# Tuning a nanobody against a PPC domain-containing protein

The target was a PPC domain-containing protein, and the binder was a nanobody of 119 residues.

Target sequence: MKLTNIYVFRVKPDQELSEAILKYCQAKKISSAIVFSIIGSAKNVELGFLKKLPGKFIKKKFQGPLEIVNGSGTIAQKGDQTLLHAHIQISSEKKSIGGHLISAKIFSTAEVVIGEVDQAIKRVNDKYTGLNELKIE

Starting nanobody: EVQLQESGGGLVQAGGSLRLSCAASGRSISSFIMGWFRQAPGKEREFVAEITGSDGSTYYADSVKGRFTISRDNAKNTVYLQMNSLKPEDTAVYYCAALDLSVVVTLYWGQGTQVTVSS

This is the structural model for those sequences.
Amino acid sequence: MKLTNIYVFRVKPDQELSEAILKYCQAKKISSAIVFSIIGSAKNVELGFLKKLPGKFIKKKFQGPLEIVNGSGTIAQKGDQTLLHAHIQISSEKKSIGGHLISAKIFSTAEVVIGEVDQAIKRVNDKYTGLNELKIE
Amino acid sequence: EVQLQESGGGLVQAGGSLRLSCAASGRSISSFIMGWFRQAPGKEREFVAEITGSDGSTYYADSVKGRFTISRDNAKNTVYLQMNSLKPEDTAVYYCAALDLSVVVTLYWGQGTQVTVSS
């Protein structure tokens, strides 16, 4: 698997981070990629936390402003669908927490770095985990 | 899995109106961000409108503000695009999109419906 292109873009105030990433990928015809970096700030964030297998999550909302200290993930395919699986770390000056990125409404900016790859990154349902897991052949 | 099917496209005179429908199957779309995109020949697919699942907030591309209205009927699992004051520049294939904000965020697409606006 080789890196073919690197893309850097900004998500603007009041835009939703997950949606913005997927819309950017659609516009650039990116279907298989690594999300190398997400940094910025958010007005509010929703994170997911895996509690049990098969796939039992809780979701929690956090009010901002919060720093997005780091984020990373994958852009993958399942049939005609494009899937974003990313984790982010958010913080205030006193507390920090990380989890599955569900949504983040941007406060000032988010800067996203995506690396497109030359092989399809796919996801398939895994019977044991009950989740759409990576399949690399 | 969600499958999306658009309908309601066709040929219309400039200044006319059309209503597009997007019927979803497989899952309820009540919590999804639903949207419409369009692609004219030789151009990239562009955003038209979206409606959130949580509070029903709507957003529009500047080129369609005041002319187009997105709405949803969760009981019918369907999203609509009311297009008024149509212009030849609105000629495109219109695609329904569904964004499932979950722990693996998923973007689904419909097959598209042709809208042609004659002058």

The site combined a helix bearing E19, L22, K23 and Q26 with neighboring strands, notably Q81 to H85 and H100 to I102. The nanobody's CDR3 loop ran along the strands while its framework met the helix. Numbering is sequential along each chain, rather than following an antibody scheme.

Every structure and binding effect here was computed, not measured. Each variant was built on, and compared with, the best design so far, called the baseline. Swaps always refer to the nanobody.

## 1. V103→P

V103, in CDR3, rested against the target's F57, H100 and I102. Proline there was predicted to destabilize the complex, and the starting design remained the baseline. The variant could not be placed reliably on the target, so no contacts explained the loss.

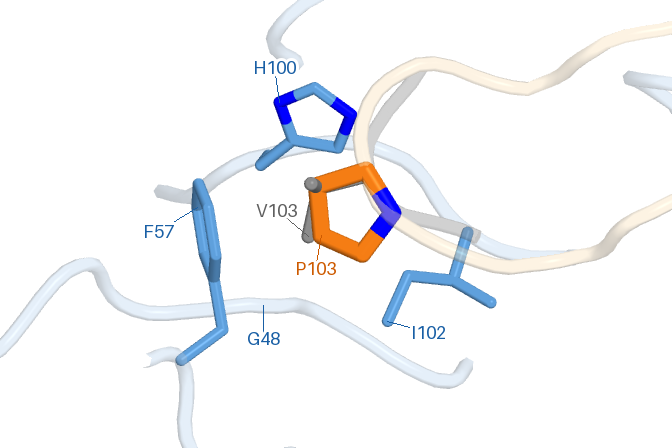
V103→P beside the target's F57, H100 and I102, with the old side chain in gray, the new one in orange and target residues in blue. The close-ups each come from a single predicted structure, whose polar contacts are dashed; the text counts only contacts that most of the models share.

## 2. L99→R + L107→R

Both leucines lay in CDR3. L99 touched the target's E19, while L107 touched L22 and hydrogen-bonded to T82, backbone to backbone. The pair was predicted to be very harmful and was dropped. No dependable binding geometry emerged. Long, charged side chains may fit poorly near the greasy L22, but neither swap was tested alone.

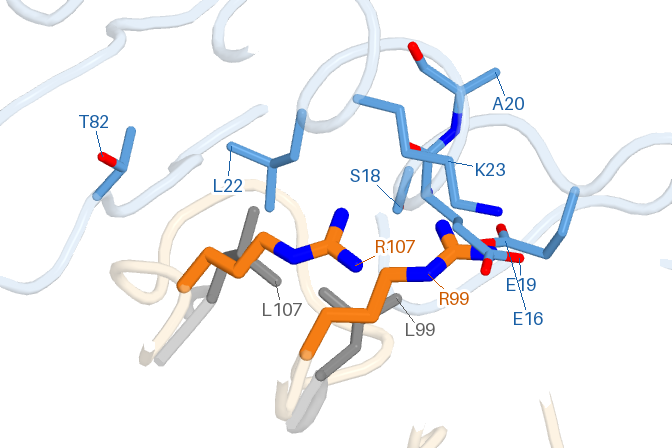
L99→R + L107→R laid onto the baseline's pose, near the target's E19, L22, K23 and T82.

## 3. V103→P + V105→T

V103 sat against the target's F57, H100 and I102. V105 touched S18 and L22 and shared a backbone hydrogen bond with L84. Together, the swaps were predicted to stabilize the complex, and both entered the baseline.

The old contacts survived, and P103 added a hydrogen bond from its backbone to H100. Framework residues F37 and R45 also made new contacts with the target's Q26. Since proline alone had fared badly, threonine appeared to make the difference.

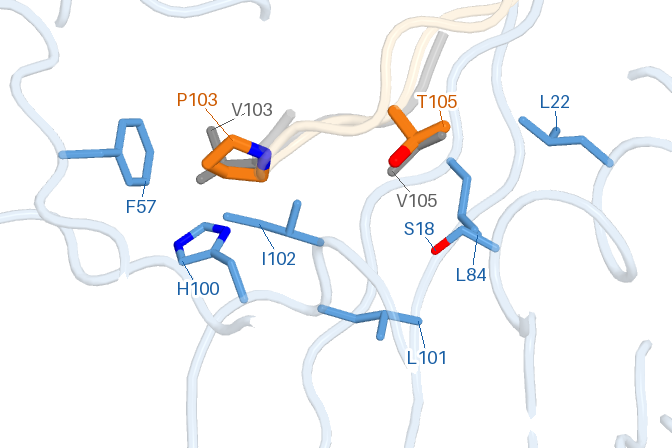
V103→P + V105→T with the target's S18, L22, F57, L84, H100 and I102.

## 4. L99→Y

L99 touched only E19 on the target's helix. Tyrosine was predicted to be helpful and was carried forward. It kept that contact and reached L22 and K23 as well. Its broad ring probably covered more of the helix, where even charged residues offer hydrocarbon stems to lean on.

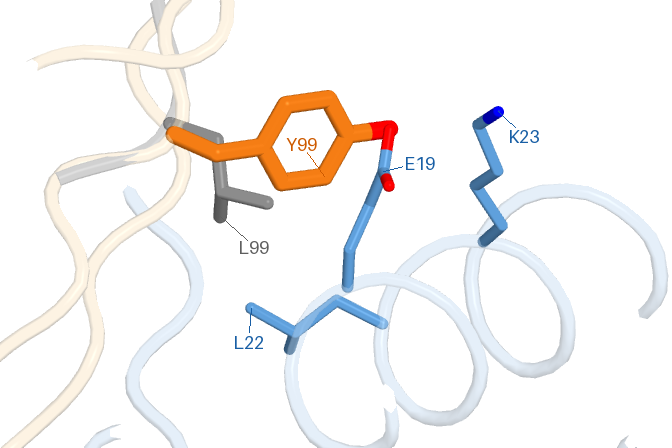
L99→Y against the target's E19, L22 and K23.

## 5. V104→I + T105→V

V104 lay against the target's L83 and H85, while T105 touched S18 and L22 and bonded to the L84 backbone. This combination was predicted to be harmful, so the baseline stood. I104 found no new partners. V105 added the target's I102, but the nanobody's L101 lost its contact with E16. Either swap could have been responsible.

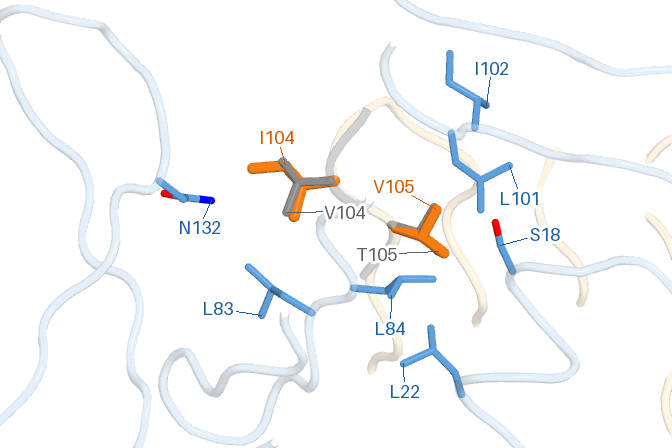
V104→I + T105→V near the target's S18, L22, L83, L84 and I102.

## 6. T105→V

Here only T105, next to the target's S18, L22 and L84, was changed. Valine was predicted to destabilize the complex severely and was rejected. Again it reached the target's I102, and again the nanobody's L101 came away from E16.

Valine has nearly threonine's shape, with a methyl in place of the hydroxyl. That suggested the polar group helped seat the loop, although no hydrogen bond from it was identified. The milder loss in variant 5 hinted that I104 had partly compensated.

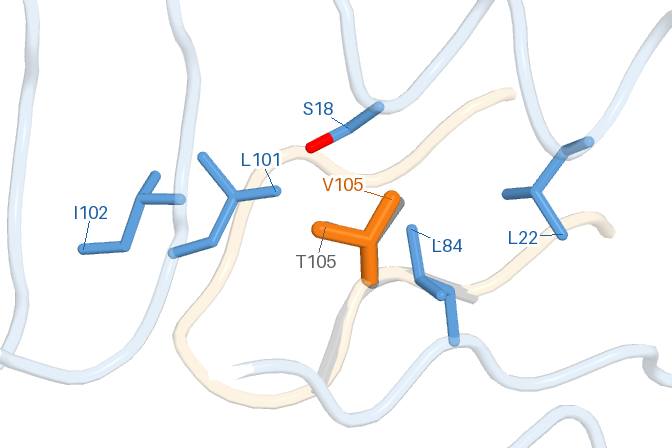
T105→V among the target's S18, L22, L84, L101 and I102.

## 7. S102→G

The nanobody's S102 only grazed the target's L101 and I102. Removing its side chain was predicted to be harmless but no benefit, so serine stayed. Glycine was just as loosely engaged, and framework F47 lost a contact with the target's K23. The serine side chain apparently contributed little.

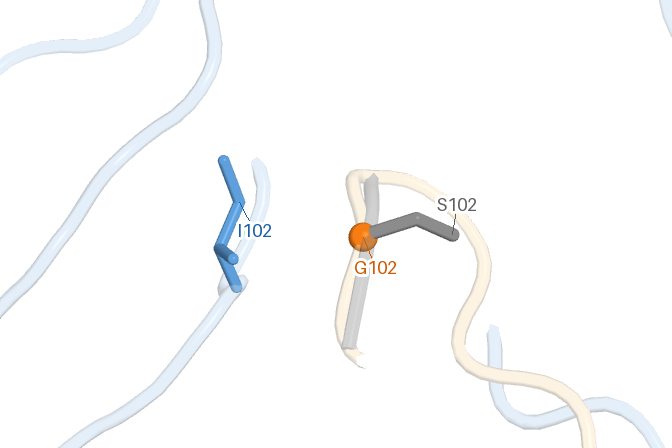
S102→G next to the target's I102.

## 8. L101→G

The nanobody's L101 leaned on E16, in a target loop. Glycine was predicted to be highly harmful and was discarded. The model could not settle on a placement for this variant. Losing leucine's bulk, together with glycine's backbone freedom, may have loosened CDR3.

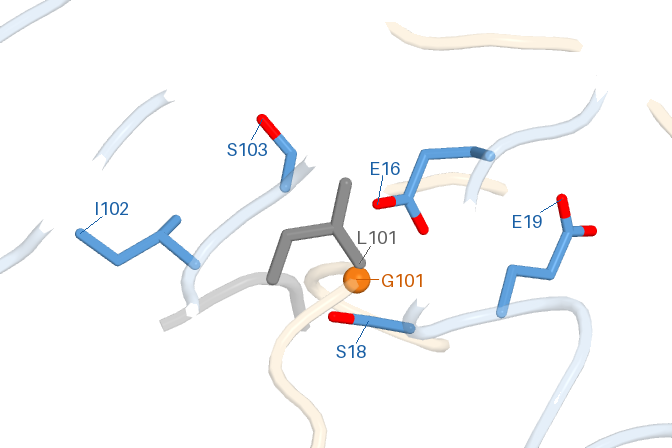
L101→G laid onto the baseline's pose, near the target's E16, S18 and E19.

## 9. P103→V

P103 touched the target's F57, H100 and I102, with a backbone hydrogen bond to H100. Restoring valine was predicted to leave stability essentially unchanged, and proline was retained. Valine met the same neighbors without the hydrogen bond. With T105 and Y99 present, either compact nonpolar residue seemed adequate, which further pointed to threonine as the source of the gain in variant 3.

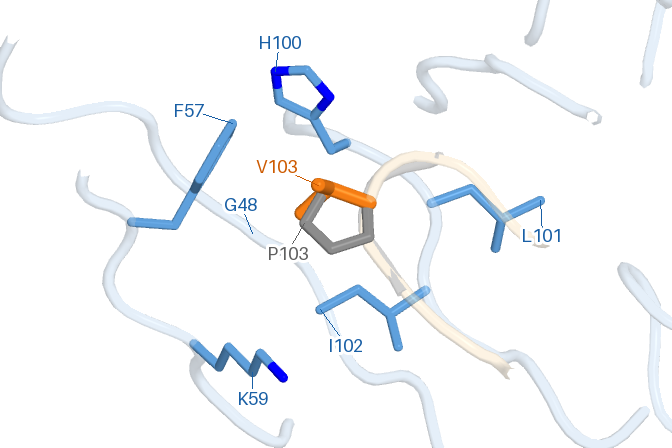
P103→V beside the target's F57, H100 and I102.

## 10. S102→T + L107→F

S102 brushed the target's L101 and I102, and L107 now engaged the target through its backbone bond to T82. The prediction was a sharply destabilized complex, and neither swap was kept. No trustworthy pose was found. Phenylalanine may have crowded the nearby helix, though threonine's share of the loss was unknown.

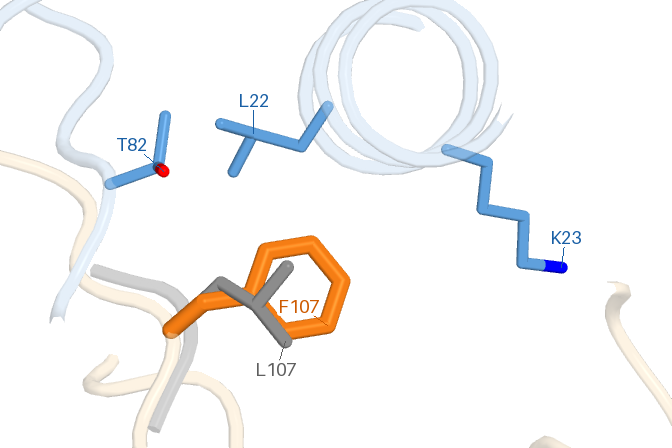
L107→F near the target's L22, K23 and T82.

## 11. Y108→T

Y108, at the end of CDR3, lay against the target's Q81. Threonine was predicted to destabilize the complex, so tyrosine remained. The smaller residue still touched Q81 and even hydrogen-bonded to it. That bond probably did not repay the loss of the ring's broad surface.

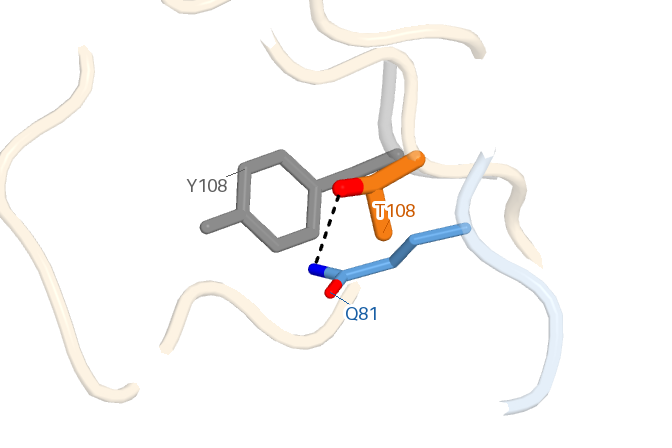
Y108→T against the target's Q81.

## 12. V104→L

V104 covered the target's L83 and H85. The swap to leucine was predicted to stabilize the complex, and it joined the baseline. L104 held those contacts and extended to R123 and N132, although the nanobody's T105 lost touch with L22. Leucine branches farther from the backbone than valine, which likely let it fill more of this patch.

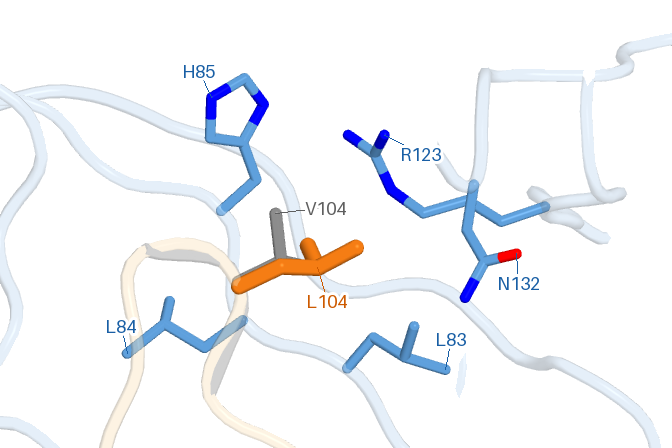
L104 replacing valine (V104→L) among the target's L83, H85, R123 and N132.

## 13. T106→S

T106 rested on the target's Q81. Serine, shorter by a methyl group, was predicted to be harmful and was not adopted. It made only glancing contact with L22, Q81, T82 and L83, suggesting that the methyl had kept the fit snug.

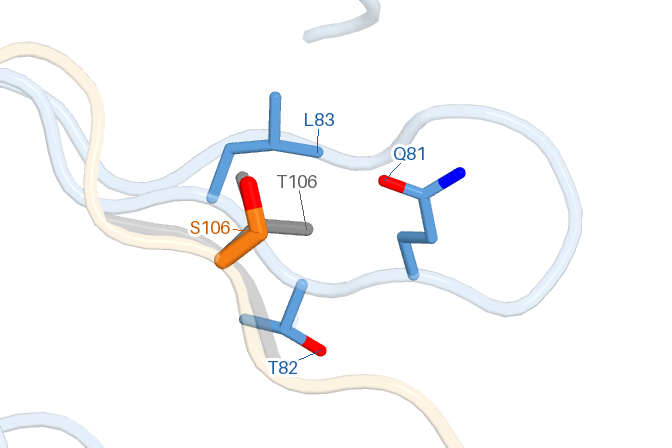
T106→S alongside the target's Q81, T82 and L83.

## 14. T105→I

T105 touched the target's S18 and held the backbone bond to L84. Isoleucine was predicted to destabilize the complex greatly, leaving the baseline unchanged.

I105 kept both interactions and also pressed against the target's L84, L101 and I102. Meanwhile, framework F37 and R45 lost their contacts with Q26, and E44 lost K29. As with valine, a nonpolar residue here gained local contact at a cost elsewhere, perhaps by shifting how the nanobody sat.

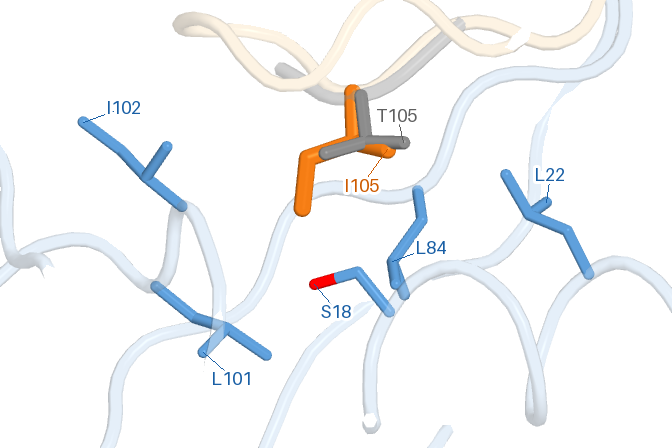
T105→I among the target's S18, L84, L101 and I102.

## 15. L101→E + T105→E

The nanobody's L101 touched the target's E16, and T105 sat by S18 and L84. A strongly harmful effect was predicted, and the pair was set aside. The modelled placement was unreliable. Added negative charge near the target's E16 and E19 could have been repelled, but the swaps' effects could not be separated.

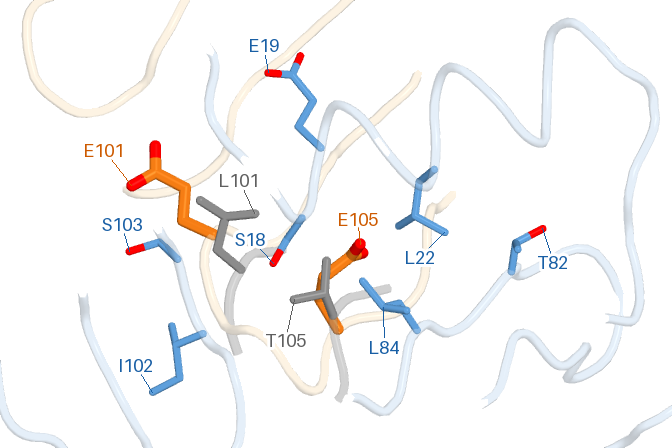
L101→E + T105→E laid onto the baseline's pose, near the target's S18, E19, L22 and L84.

## 16. L107→P

L107 was hydrogen-bonded to the target's T82 through its backbone. Proline was predicted to be very harmful and went no further. No credible pose resulted, but proline lacks an amide hydrogen and restricts the backbone, so it plausibly disrupted the pairing with the target's strand.

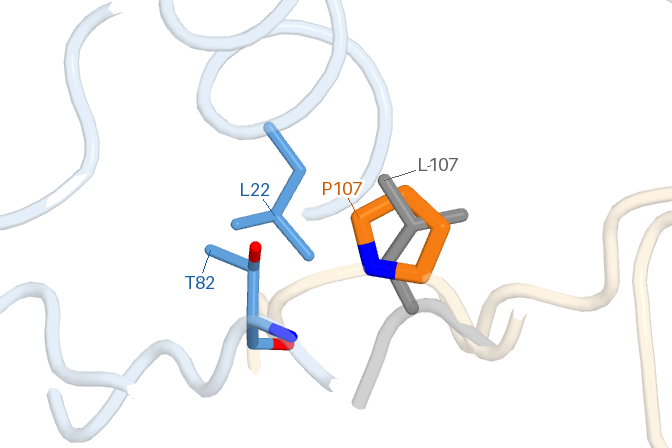
L107→P laid onto the baseline's pose, by the target's L22 and T82.

## 17. S102→D + L104→I

S102 skimmed the target's L101 and I102, while L104 reached L83, H85, R123 and N132. These swaps were predicted to destabilize the complex and were not kept.

D102 formed a salt bridge with the target's K59, and T105 regained L22. However, I104 fell short of R123, P103 lost its bond to H100, and F37 and R45 let go of Q26. The salt bridge apparently could not offset those losses, which could not be pinned on either swap.

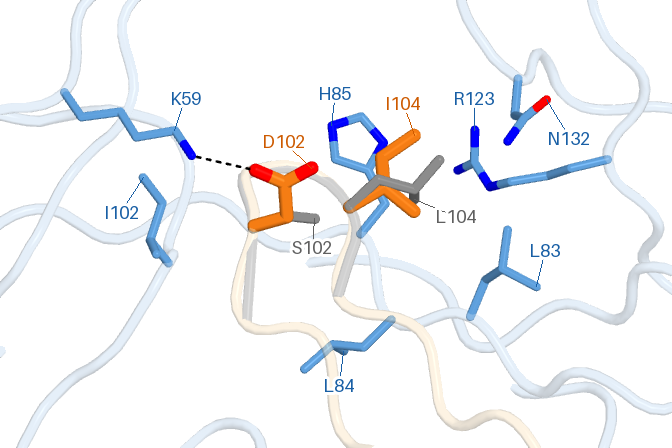
S102→D + L104→I with the target's K59, L83, H85, R123 and N132.

## 18. L104→N + L107→S

L104 filled the patch around the target's L83 and H85, and L107 bonded to the T82 backbone. The pair was predicted to destabilize the complex substantially, and the baseline held.

S107 preserved the backbone bond, but N104 was only loosely in touch with its neighbors. The framework lost contacts with the target's Q26 and K29, while F37 picked up K23 and T105 regained L22. Giving up nonpolar bulk probably hurt, at one position or both.

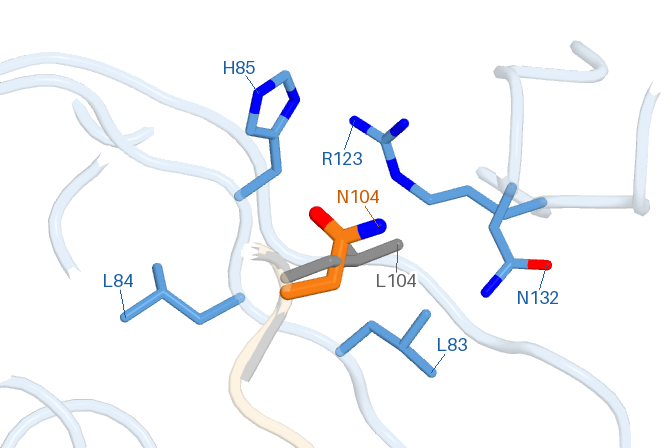
L104→N near the target's L83, H85, R123 and N132.

## The best design

Variant 12 was the best overall, carrying L99→Y + V103→P + V104→L + V105→T. Its modelled interface was confident, and it was predicted to form a far more stable complex than the starting nanobody.

Final sequence: EVQLQESGGGLVQAGGSLRLSCAASGRSISSFIMGWFRQAPGKEREFVAEITGSDGSTYYADSVKGRFTISRDNAKNTVYLQMNSLKPEDTAVYYCAAYDLSPLTTLYWGQGTQVTVSS

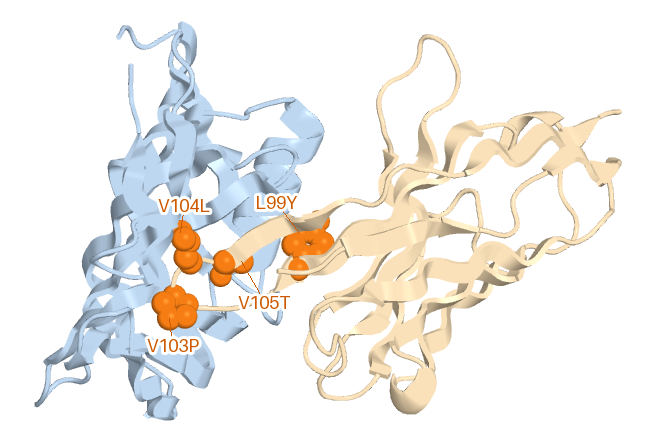
The whole final complex, with the target in pale blue, the nanobody in pale orange and side chains that differ from the start as orange spheres.

## What this target wants

The predictions favored a CDR3 paired with the target's strand, through backbone bonds from position 105 to L84 and from 107 to T82. Threonine suited 105 much better than valine or isoleucine. Leucine was the safest choice at 107, although only proline was tested there alone.

Around that pairing, the models preferred tyrosine at 99 against the target's helix, leucine at 101 against E16, and leucine at 104 reaching R123 and N132. Threonine at 106 and tyrosine at 108 suited the target's Q81. With T105 present, position 103 accepted proline or valine, and 102 tolerated glycine.

The predictions argued against shrinking 101, 106 or 108, placing proline at 107, or making 105 hydrophobic. No variant that added charge to CDR3 was favored, though all involved paired swaps. An extra hydrogen bond or salt bridge was not enough when close packing or the framework's hold on the target's Q26 was lost.